# Mutating an antibody against a DUF4176 domain protein

A glutamate in a glycine-rich loop is the only acidic residue at this binding site, which also offers methionines, tyrosines and short stretches of helix. The target is a DUF4176 domain-containing protein from Erysipelotrichales, possibly just one domain of it, and the binder is an antibody Fv.

Target sequence: MLKEGTMVYFLMNGYVMSGQIMNVEGNEKEYTFSIEGYSGCEGPHVIYSNQIHYTVFLSQQEAEKYKDNPQMYLAAYC

Starting design: VH: QVQLQQPGSELVRPGASVKLSCKASGYNFKFSYMHWVKQRPGQGLEWIGNILPFDGETNYNEKFKRKATLTVDTSSNTAYMELSSLTSEDSAVYFCTVNGGEYWGQGTSVTVSS VL: DVVMTQTPLSLPVSLGDQASISCRSSQSLLLVPGINLLHWYLQKPGQSPKLLIYKASNRHSGVPDRFSGSGSGTDFTLKISRVEAEDLGVYFCSQGLQLPVTFGGGTKLEIK

Predicted complex (target, then binder):
Amino acid sequence: MLKEGTMVYFLMNGYVMSGQIMNVEGNEKEYTFSIEGYSGCEGPHVIYSNQIHYTVFLSQQEAEKYKDNPQMYLAAYC
Amino acid sequence: QVQLQQPGSELVRPGASVKLSCKASGYNFKFSYMHWVKQRPGQGLEWIGNILPFDGETNYNEKFKRKATLTVDTSSNTAYMELSSLTSEDSAVYFCTVNGGEYWGQGTSVTVSS
Amino acid sequence: DVVMTQTPLSLPVSLGDQASISCRSSQSLLLVPGINLLHWYLQKPGQSPKLLIYKASNRHSGVPDRFSGSGSGTDFTLKISRVEAEDLGVYFCSQGLQLPVTFGGGTKLEIK
Repeated sequence: MLKEGTMVYFLMNGYVMSGQIMNVEGNEKEYTFSIEGYSGCEGPHVIYSNQIHYTVFLSQQEAEKYKDNPQMYLAAYC
Repeated sequence: QVQLQQPGSELVRPGASVKLSCKASGYNFKFSYMHWVKQRPGQGLEWIGNILPFDGETNYNEKFKRKATLTVDTSSNTAYMELSSLTSEDSAVYFCTVNGGEYWGQGTSVTVSS
Repeated sequence: DVVMTQTPLSLPVSLGDQASISCRSSQSLLLVPGINLLHWYLQKPGQSPKLLIYKASNRHSGVPDRFSGSGSGTDFTLKISRVEAEDLGVYFCSQGLQLPVTFGGGTKLEIK
């Protein structure tokens, strides 16, 4: 379970972006959070923990692997 | 509070162009896609395209690729859509919307009249 | 493009009835297990669409609990347990998984 303030990484149009997580709610198995300053296409600004390693990443290097794969962009989903 | 302000109506002639505005406030304009949606009277919703103000990159519905041009002015938090070569098929209400459709402008009614 | 098919096109009801609206997509709307990028809107005459349900089953802030969404993958349902006069209008579903964003054709909820 990620802690509040953890830096996460994501892609917008192939650019790697980062932000600290906030509003962590739930349990170790299933939790939600938001990213400070991010307002995307996924409805009310809630990121689900099972998006980790899919559209939200834990390192810049991990995110950079997907620069050319729009299906892995956070902003590609509305 | 998130607000998207659009002018109420535009009356335009066939063959002309019109530039519709959507002034945004109350959220992070730069990092949210602005979407535009068309609705003809008594009909459903058609997605025109979107723009990310951060980099100005656009995605268009193929149907509108030669009709609409999306731009932003980040200094005024305003998104624009220009509709070109207007015909009666372009008479509709045009909405701007953000955050996956959480917030919508009130729409601009465009009437193309000969 | 992902085709969104809503049924019925018109749903006449009496106040207090239960209403049920179906939305089907031509492709799965799963982003990850348990998360479907399927949203429901209500549009009243002369107004913009208003978000009711996001990600298939989550009520937007201020939406009464008589509204519920369910379904996964390609088949989704919006239910209204007891229709009130303020619920009348046209309901749309949308998918946000793939561009272009596409909408269902709408369901008009109206009094018998």

All structures and changes in binding here are computed predictions, not measurements.

The prefixes H: and L: mark the binder's heavy and light chains, and residues without a prefix belong to the target. Numbering runs sequentially along each chain instead of following an antibody scheme. Each mutant is made from, and compared with, the best design so far, called the parent.

## L:H60L

L:His60, in CDR-L2, only grazes target Pro44. Does leucine here make the antibody bind better?

Result: Yes, predicted binding goes up, and this mutant becomes the parent. Leucine brushes Pro44 just as lightly, so the contacts do not explain the gain.

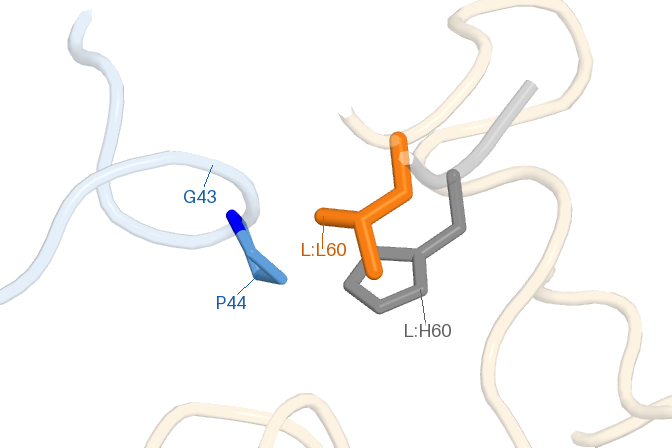
L:H60L near target Gly43 and Pro44, with the old side chain gray, the new one orange and target residues blue. Dashes in these pictures mark polar contacts in a single prediction; the discussion ignores those that don't recur across predictions.

## H:N99Y

H:Asn99, in CDR-H3, rests against target His45 and hydrogen-bonds to it. Is a change to tyrosine beneficial, detrimental or neutral?

Result: Detrimental to predicted binding, so the parent stays. The mutant has no reliable modelled position on the target. A long aromatic side chain probably cannot reproduce the short amide's close polar fit.

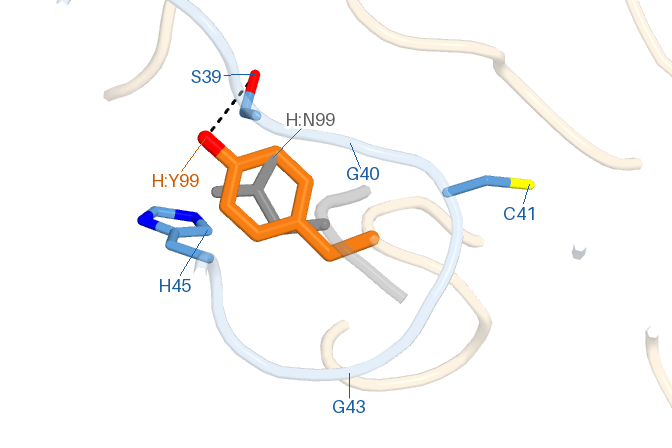
H:N99Y with target Ser39, Gly40, Cys41, Gly43 and His45.

## H:Y103I

H:Tyr103, in CDR-H3, makes no lasting contact with the target. Is isoleucine here a downgrade from the parent?

Result: Yes, a predicted downgrade, and the mutation is dropped. The mutant's placement is uncertain, and direct contacts offer no explanation. The tyrosine may help support CDR-H3 from within the antibody.

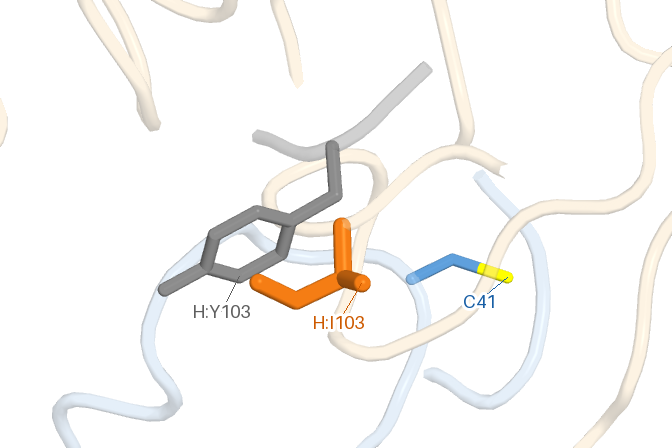
H:Y103I shown with target Cys41.

## L:P33L

The backbone of L:Pro33, in CDR-L1, hydrogen-bonds to target Asn50. Does swapping in leucine improve binding?

Result: No, predicted binding is far worse, and proline stays. No dependable complex emerges. Proline restricts backbone rotation, so it plausibly holds this loop in a shape that suits the target.

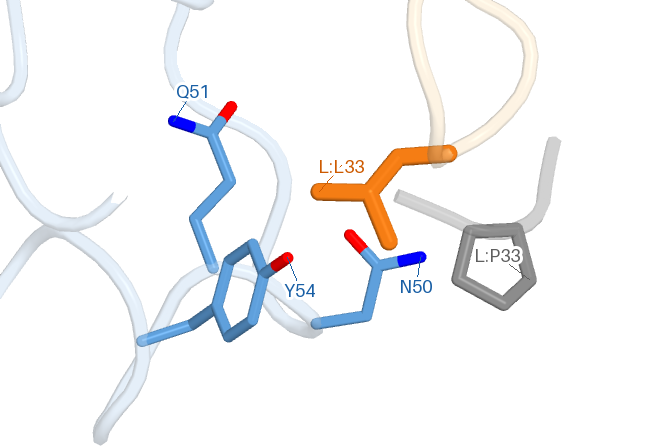
L:P33L beside target Asn50, Gln51 and Tyr54.

## L:V32D

L:Val32, also in CDR-L1, lies against target Asn50 and Tyr54. Which label fits aspartate here: beneficial, detrimental or neutral?

Result: Strongly detrimental in the prediction, so valine is kept. The mutant cannot be placed with confidence. Aspartate likely removes nonpolar packing against the tyrosine ring and adds a charge that is costly to shield from water.

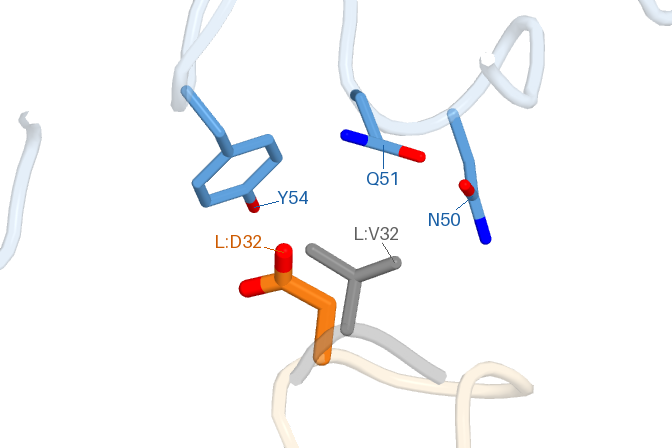
L:V32D with target Asn50, Gln51 and Tyr54.

## H:H35Y

H:His35, in CDR-H1, has no consistent target contact. Should the tyrosine mutant count as a downgrade?

Result: Yes, it is expected to bind worse and is set aside. Its position on the target is unresolved, and the contacts give no reason. The larger ring might crowd neighbouring antibody residues.

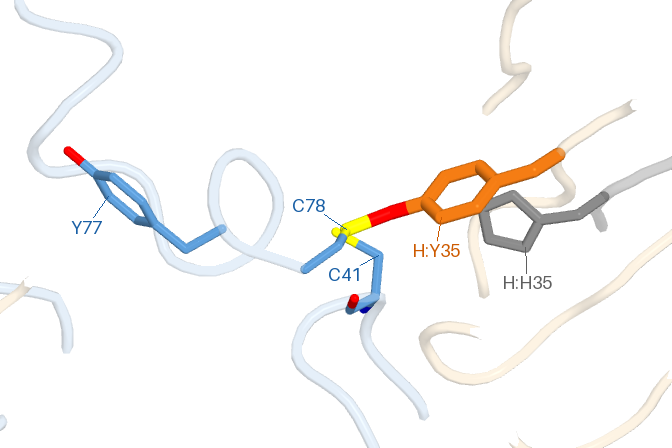
H:H35Y shown with target Cys41, Tyr77 and Cys78.

## L:Y54N

The framework residue L:Tyr54 sits against target Gly43 and Pro44. Does asparagine make a better binder?

Result: No, computed binding falls, and the parent stands. The modelled complex is too uncertain to show new contacts. Aromatic rings pack well against proline and exposed backbone, and a small amide probably cannot cover that surface.

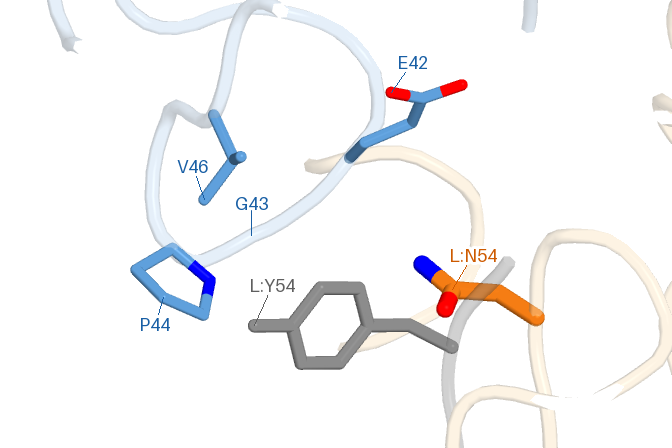
L:Y54N beside target Glu42, Gly43, Pro44 and Val46.

## H:F54Y

H:Phe54, in CDR-H2, nestles against target Tyr15 and Met17. Is tyrosine here beneficial, detrimental or neutral?

Result: Detrimental, by prediction, so phenylalanine remains. No trustworthy arrangement is found for the mutant. Tyrosine adds only a hydroxyl, which suggests that this largely nonpolar patch lacks room or a partner for it.

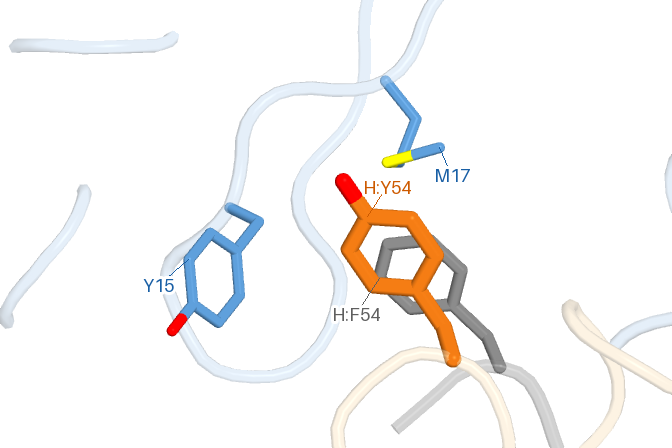
H:F54Y with target Tyr15 and Met17.

## L:L99W

L:Leu99, in CDR-L3, does not steadily touch the target. Would tryptophan be a downgrade?

Result: No, a predicted upgrade, and this mutant becomes the parent. Tryptophan meets target Leu74, while H:Tyr33 gains packing against Asn13 and L:Lys55 against Tyr48. The large indole probably reaches a hydrophobic surface that leucine falls short of.

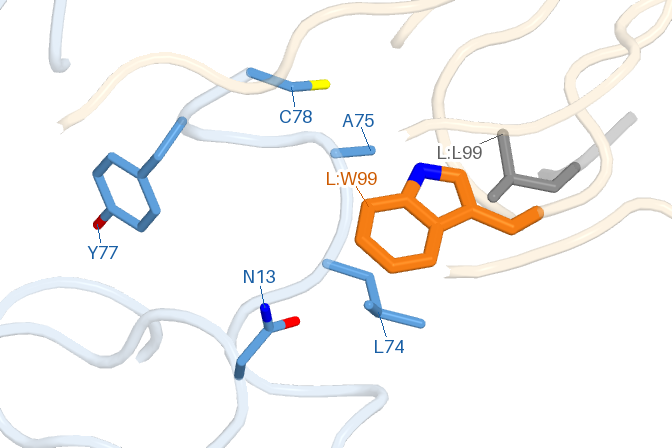
L:L99W with target Asn13, Leu74, Ala75, Tyr77 and Cys78.

## H:E57Y

H:Glu57, in CDR-H2, makes glancing contact with target Asn13 and Tyr15. Does tyrosine strengthen binding?

Result: No, predicted binding drops sharply, and glutamate stays. The mutant settles into no convincing position. Such light contacts do not explain so large a loss, though the added bulk or missing charge may matter.

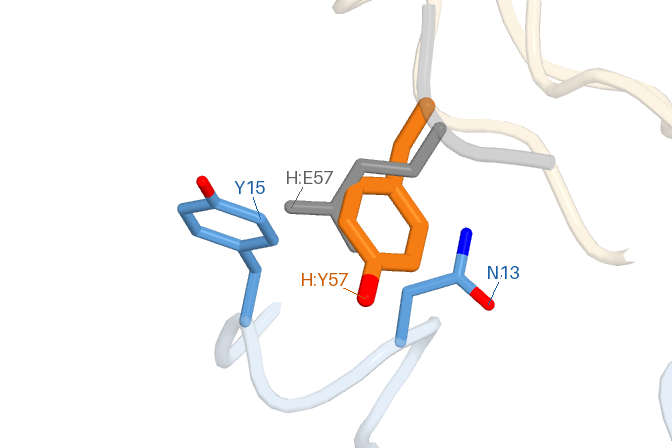
H:E57Y beside target Asn13 and Tyr15.

## L:L60W

In the current parent, L:Leu60 in CDR-L2 has no persistent target contact. Is tryptophan beneficial, detrimental or neutral?

Result: Detrimental to modelled binding, so leucine is retained. Tryptophan lies against target Gly43 and Pro44, and L:Leu31, L:Leu37 and L:Leu97 all gain contact with Tyr77. The added packing does not explain the loss, but the bulky ring may shift the antibody into a poorer overall fit.

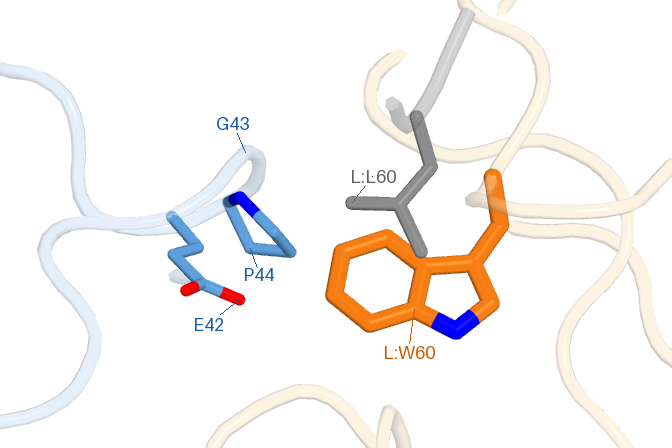
L:L60W with target Glu42, Gly43 and Pro44.

## H:F31Y

H:Phe31, in CDR-H1, presses against target Met17 and Tyr38. Is tyrosine a step down from the parent?

Result: Yes, a predicted step down, and it is not kept. The ring still meets Met17 but leaves Tyr38. Elsewhere, H:Tyr33 loses its packing against Asn13, and L:Leu31 picks up Tyr77. Accommodating the hydroxyl may displace the ring.

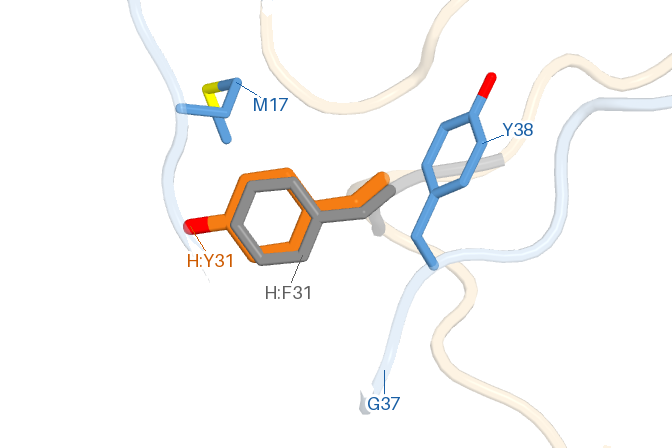
H:F31Y beside target Met17, Gly37 and Tyr38.

## H:L52I

H:Leu52, in CDR-H2, leans on target Met12. Does its isomer, isoleucine, give better binding?

Result: No, the mutant is predicted to bind far worse, and leucine stays. Its placement is unreliable. Both residues are hydrophobic and alike in size, so the likely problem is shape: isoleucine branches closer to the backbone.

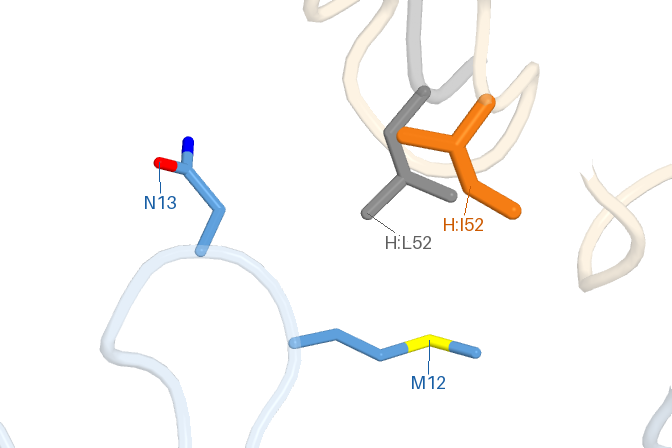
H:L52I with target Met12 and Asn13.

## H:G101L

H:Gly101, in CDR-H3, has no stable contact with the target. Is leucine here beneficial, detrimental or neutral?

Result: Strongly beneficial in the prediction, and this mutant becomes the parent. The backbone of H:Leu101 hydrogen-bonds to target Glu42. H:Asn99 gains hydrogen bonds to the backbones of Cys41 and Gly43, and H:Glu102 settles against Glu42. Meanwhile, L:Lys55 gives up its bond to the Val46 backbone and its packing against Tyr48.

Because leucine's new contact runs through its backbone, the side chain probably acts indirectly. Replacing flexible glycine may favor a CDR-H3 shape that matches the target loop.

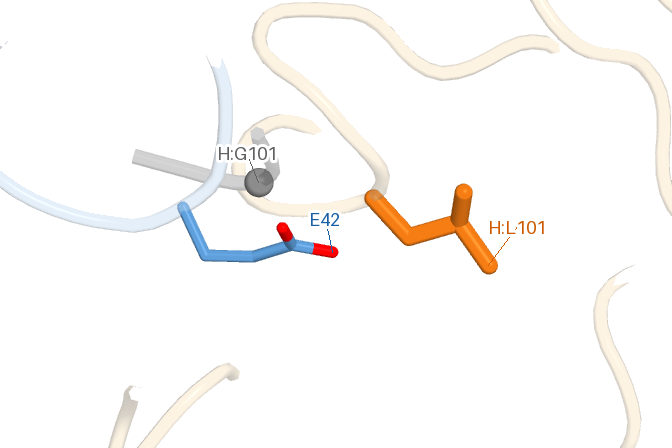
H:G101L beside target Glu42.

## L:L31F

L:Leu31, in CDR-L1, touches target Gln51 and Ala75. Should phenylalanine be considered a downgrade?

Result: Yes, a large predicted downgrade, so the parent stands. The ring keeps Gln51 but trades Ala75 for target Tyr54 and Thr55. L:Lys55 regains its bond to Val46, yet hydrogen bonds disappear between H:Asn59 and Asn13, H:Asn99 and Gly43, and H:Leu101 and Glu42. Extra bulk on the light chain may pull the heavy chain out of alignment.

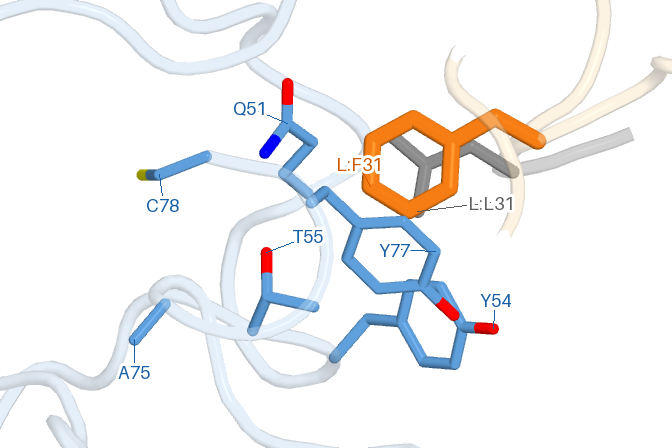
L:L31F with target Gln51, Tyr54, Thr55 and Ala75.

## H:F54Y on the current parent

With L:L99W and H:G101L in place, H:Phe54 still rests on target Tyr15 and Met17. Does tyrosine improve binding in this setting?

Result: No, computed binding is far worse, and phenylalanine is kept. Again the mutant has no credible placement. A loss in both parents suggests that the hydroxyl is a local mismatch.

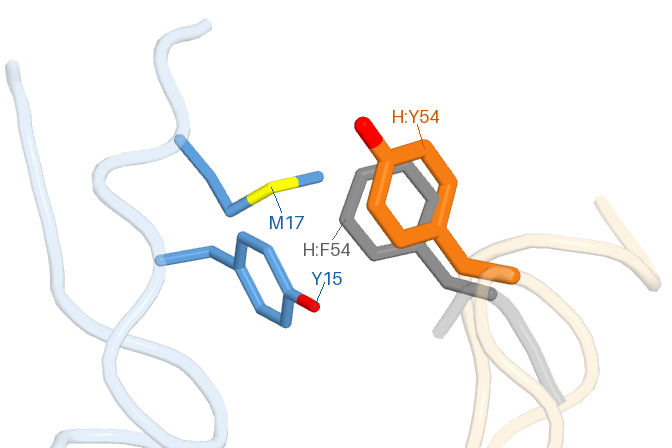
H:F54Y beside target Tyr15 and Met17.

## H:L52I on the current parent

H:Leu52 still contacts target Met12 in the parent carrying H:G101L. Is isoleucine now beneficial, detrimental or neutral?

Result: Detrimental to predicted binding, so leucine remains. Isoleucine loses Met12 and only skims Asn13. H:Tyr33 also loses its packing against both residues and its hydrogen bond to the Asn13 backbone. This supports the inference that altered branching disturbs the local fit.

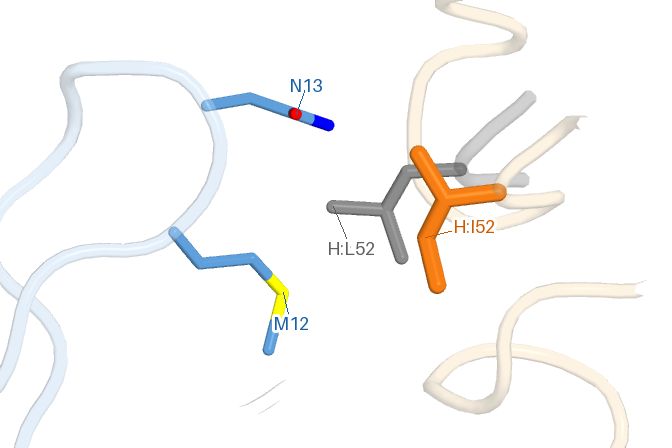
H:L52I beside target Met12 and Asn13.

## H:L101H

H:Leu101, in CDR-H3, hydrogen-bonds through its backbone to target Glu42. Is histidine a downgrade?

Result: Yes, a large predicted downgrade, and leucine stays. Histidine lies against Glu42 and bonds to it through its side chain instead. H:Asn99 swaps its bond to the Cys41 backbone for one to His45, and L:Lys55 recovers Val46 and Tyr48. H:Tyr33 and H:Asn59 lose their hydrogen bonds to Asn13. Engaging the glutamate with a side chain seems to undo part of the arrangement that leucine favors.

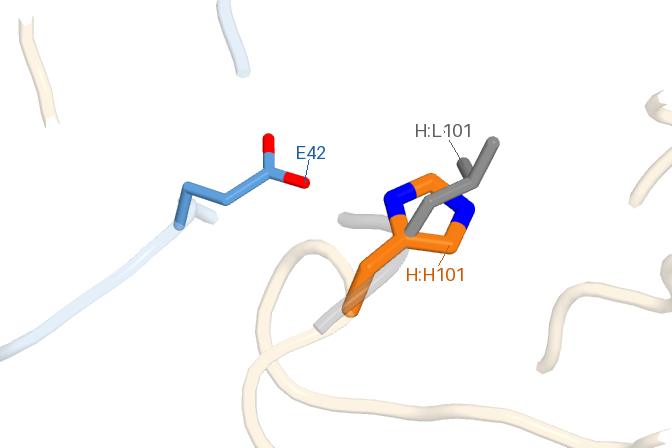
H:L101H with target Glu42.

## L:H60L, L:L99W and H:G101L together

The best design carries these three mutations. It is predicted to bind far better than the starting design, and its interface is modelled with confidence.

Final design: VH: QVQLQQPGSELVRPGASVKLSCKASGYNFKFSYMHWVKQRPGQGLEWIGNILPFDGETNYNEKFKRKATLTVDTSSNTAYMELSSLTSEDSAVYFCTVNGLEYWGQGTSVTVSS VL: DVVMTQTPLSLPVSLGDQASISCRSSQSLLLVPGINLLHWYLQKPGQSPKLLIYKASNRLSGVPDRFSGSGSGTDFTLKISRVEAEDLGVYFCSQGLQWPVTFGGGTKLEIK

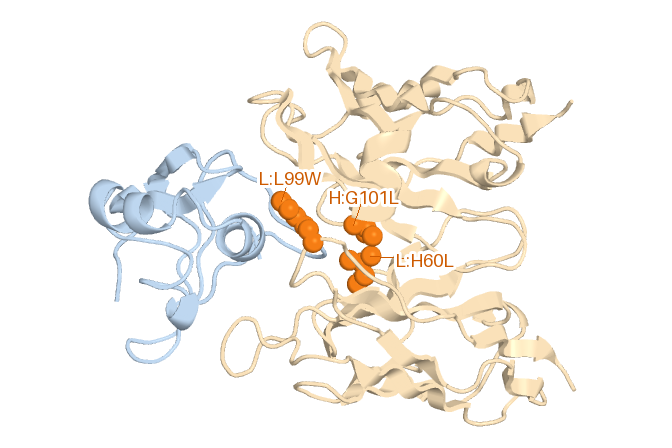
The whole final complex, with the target pale blue, the binder pale orange and the side chains changed by L:H60L, L:L99W and H:G101L as orange spheres.

## What this target wants from a binder

At the target loop from Cys41 to Pro44, the predictions favor hydrogen bonds involving backbone atoms, supported by packing. That means asparagine at H:99, leucine over glycine or histidine at H:101, and the aromatic ring of L:Tyr54. Nearby at L:60, leucine does better than histidine or tryptophan, despite making little or no contact.

Around target Met12, Asn13, Tyr15 and Met17, they favor closely fitted nonpolar side chains: H:Phe31, H:Leu52 and H:Phe54. H:Tyr33, H:Asp55 and H:Asn59 supply hydrogen bonds to Asn13, and glutamate is preferred to tyrosine at H:57.

On the helical side of the site, they favor tryptophan at L:99 to reach target Leu74, aliphatic L:Leu31 and L:Val32 around Gln51, and proline at L:33, probably for loop shape.

The predictions argue against adding hydroxyls to the contacting phenylalanines, moving the branch at H:52, placing an acid at L:32 or trading H:Tyr103 for isoleucine. Large rings also fare poorly at L:31, H:35 and H:99. Extra contacts can accompany weaker predicted binding, so weigh each new one against what happens across the rest of the interface.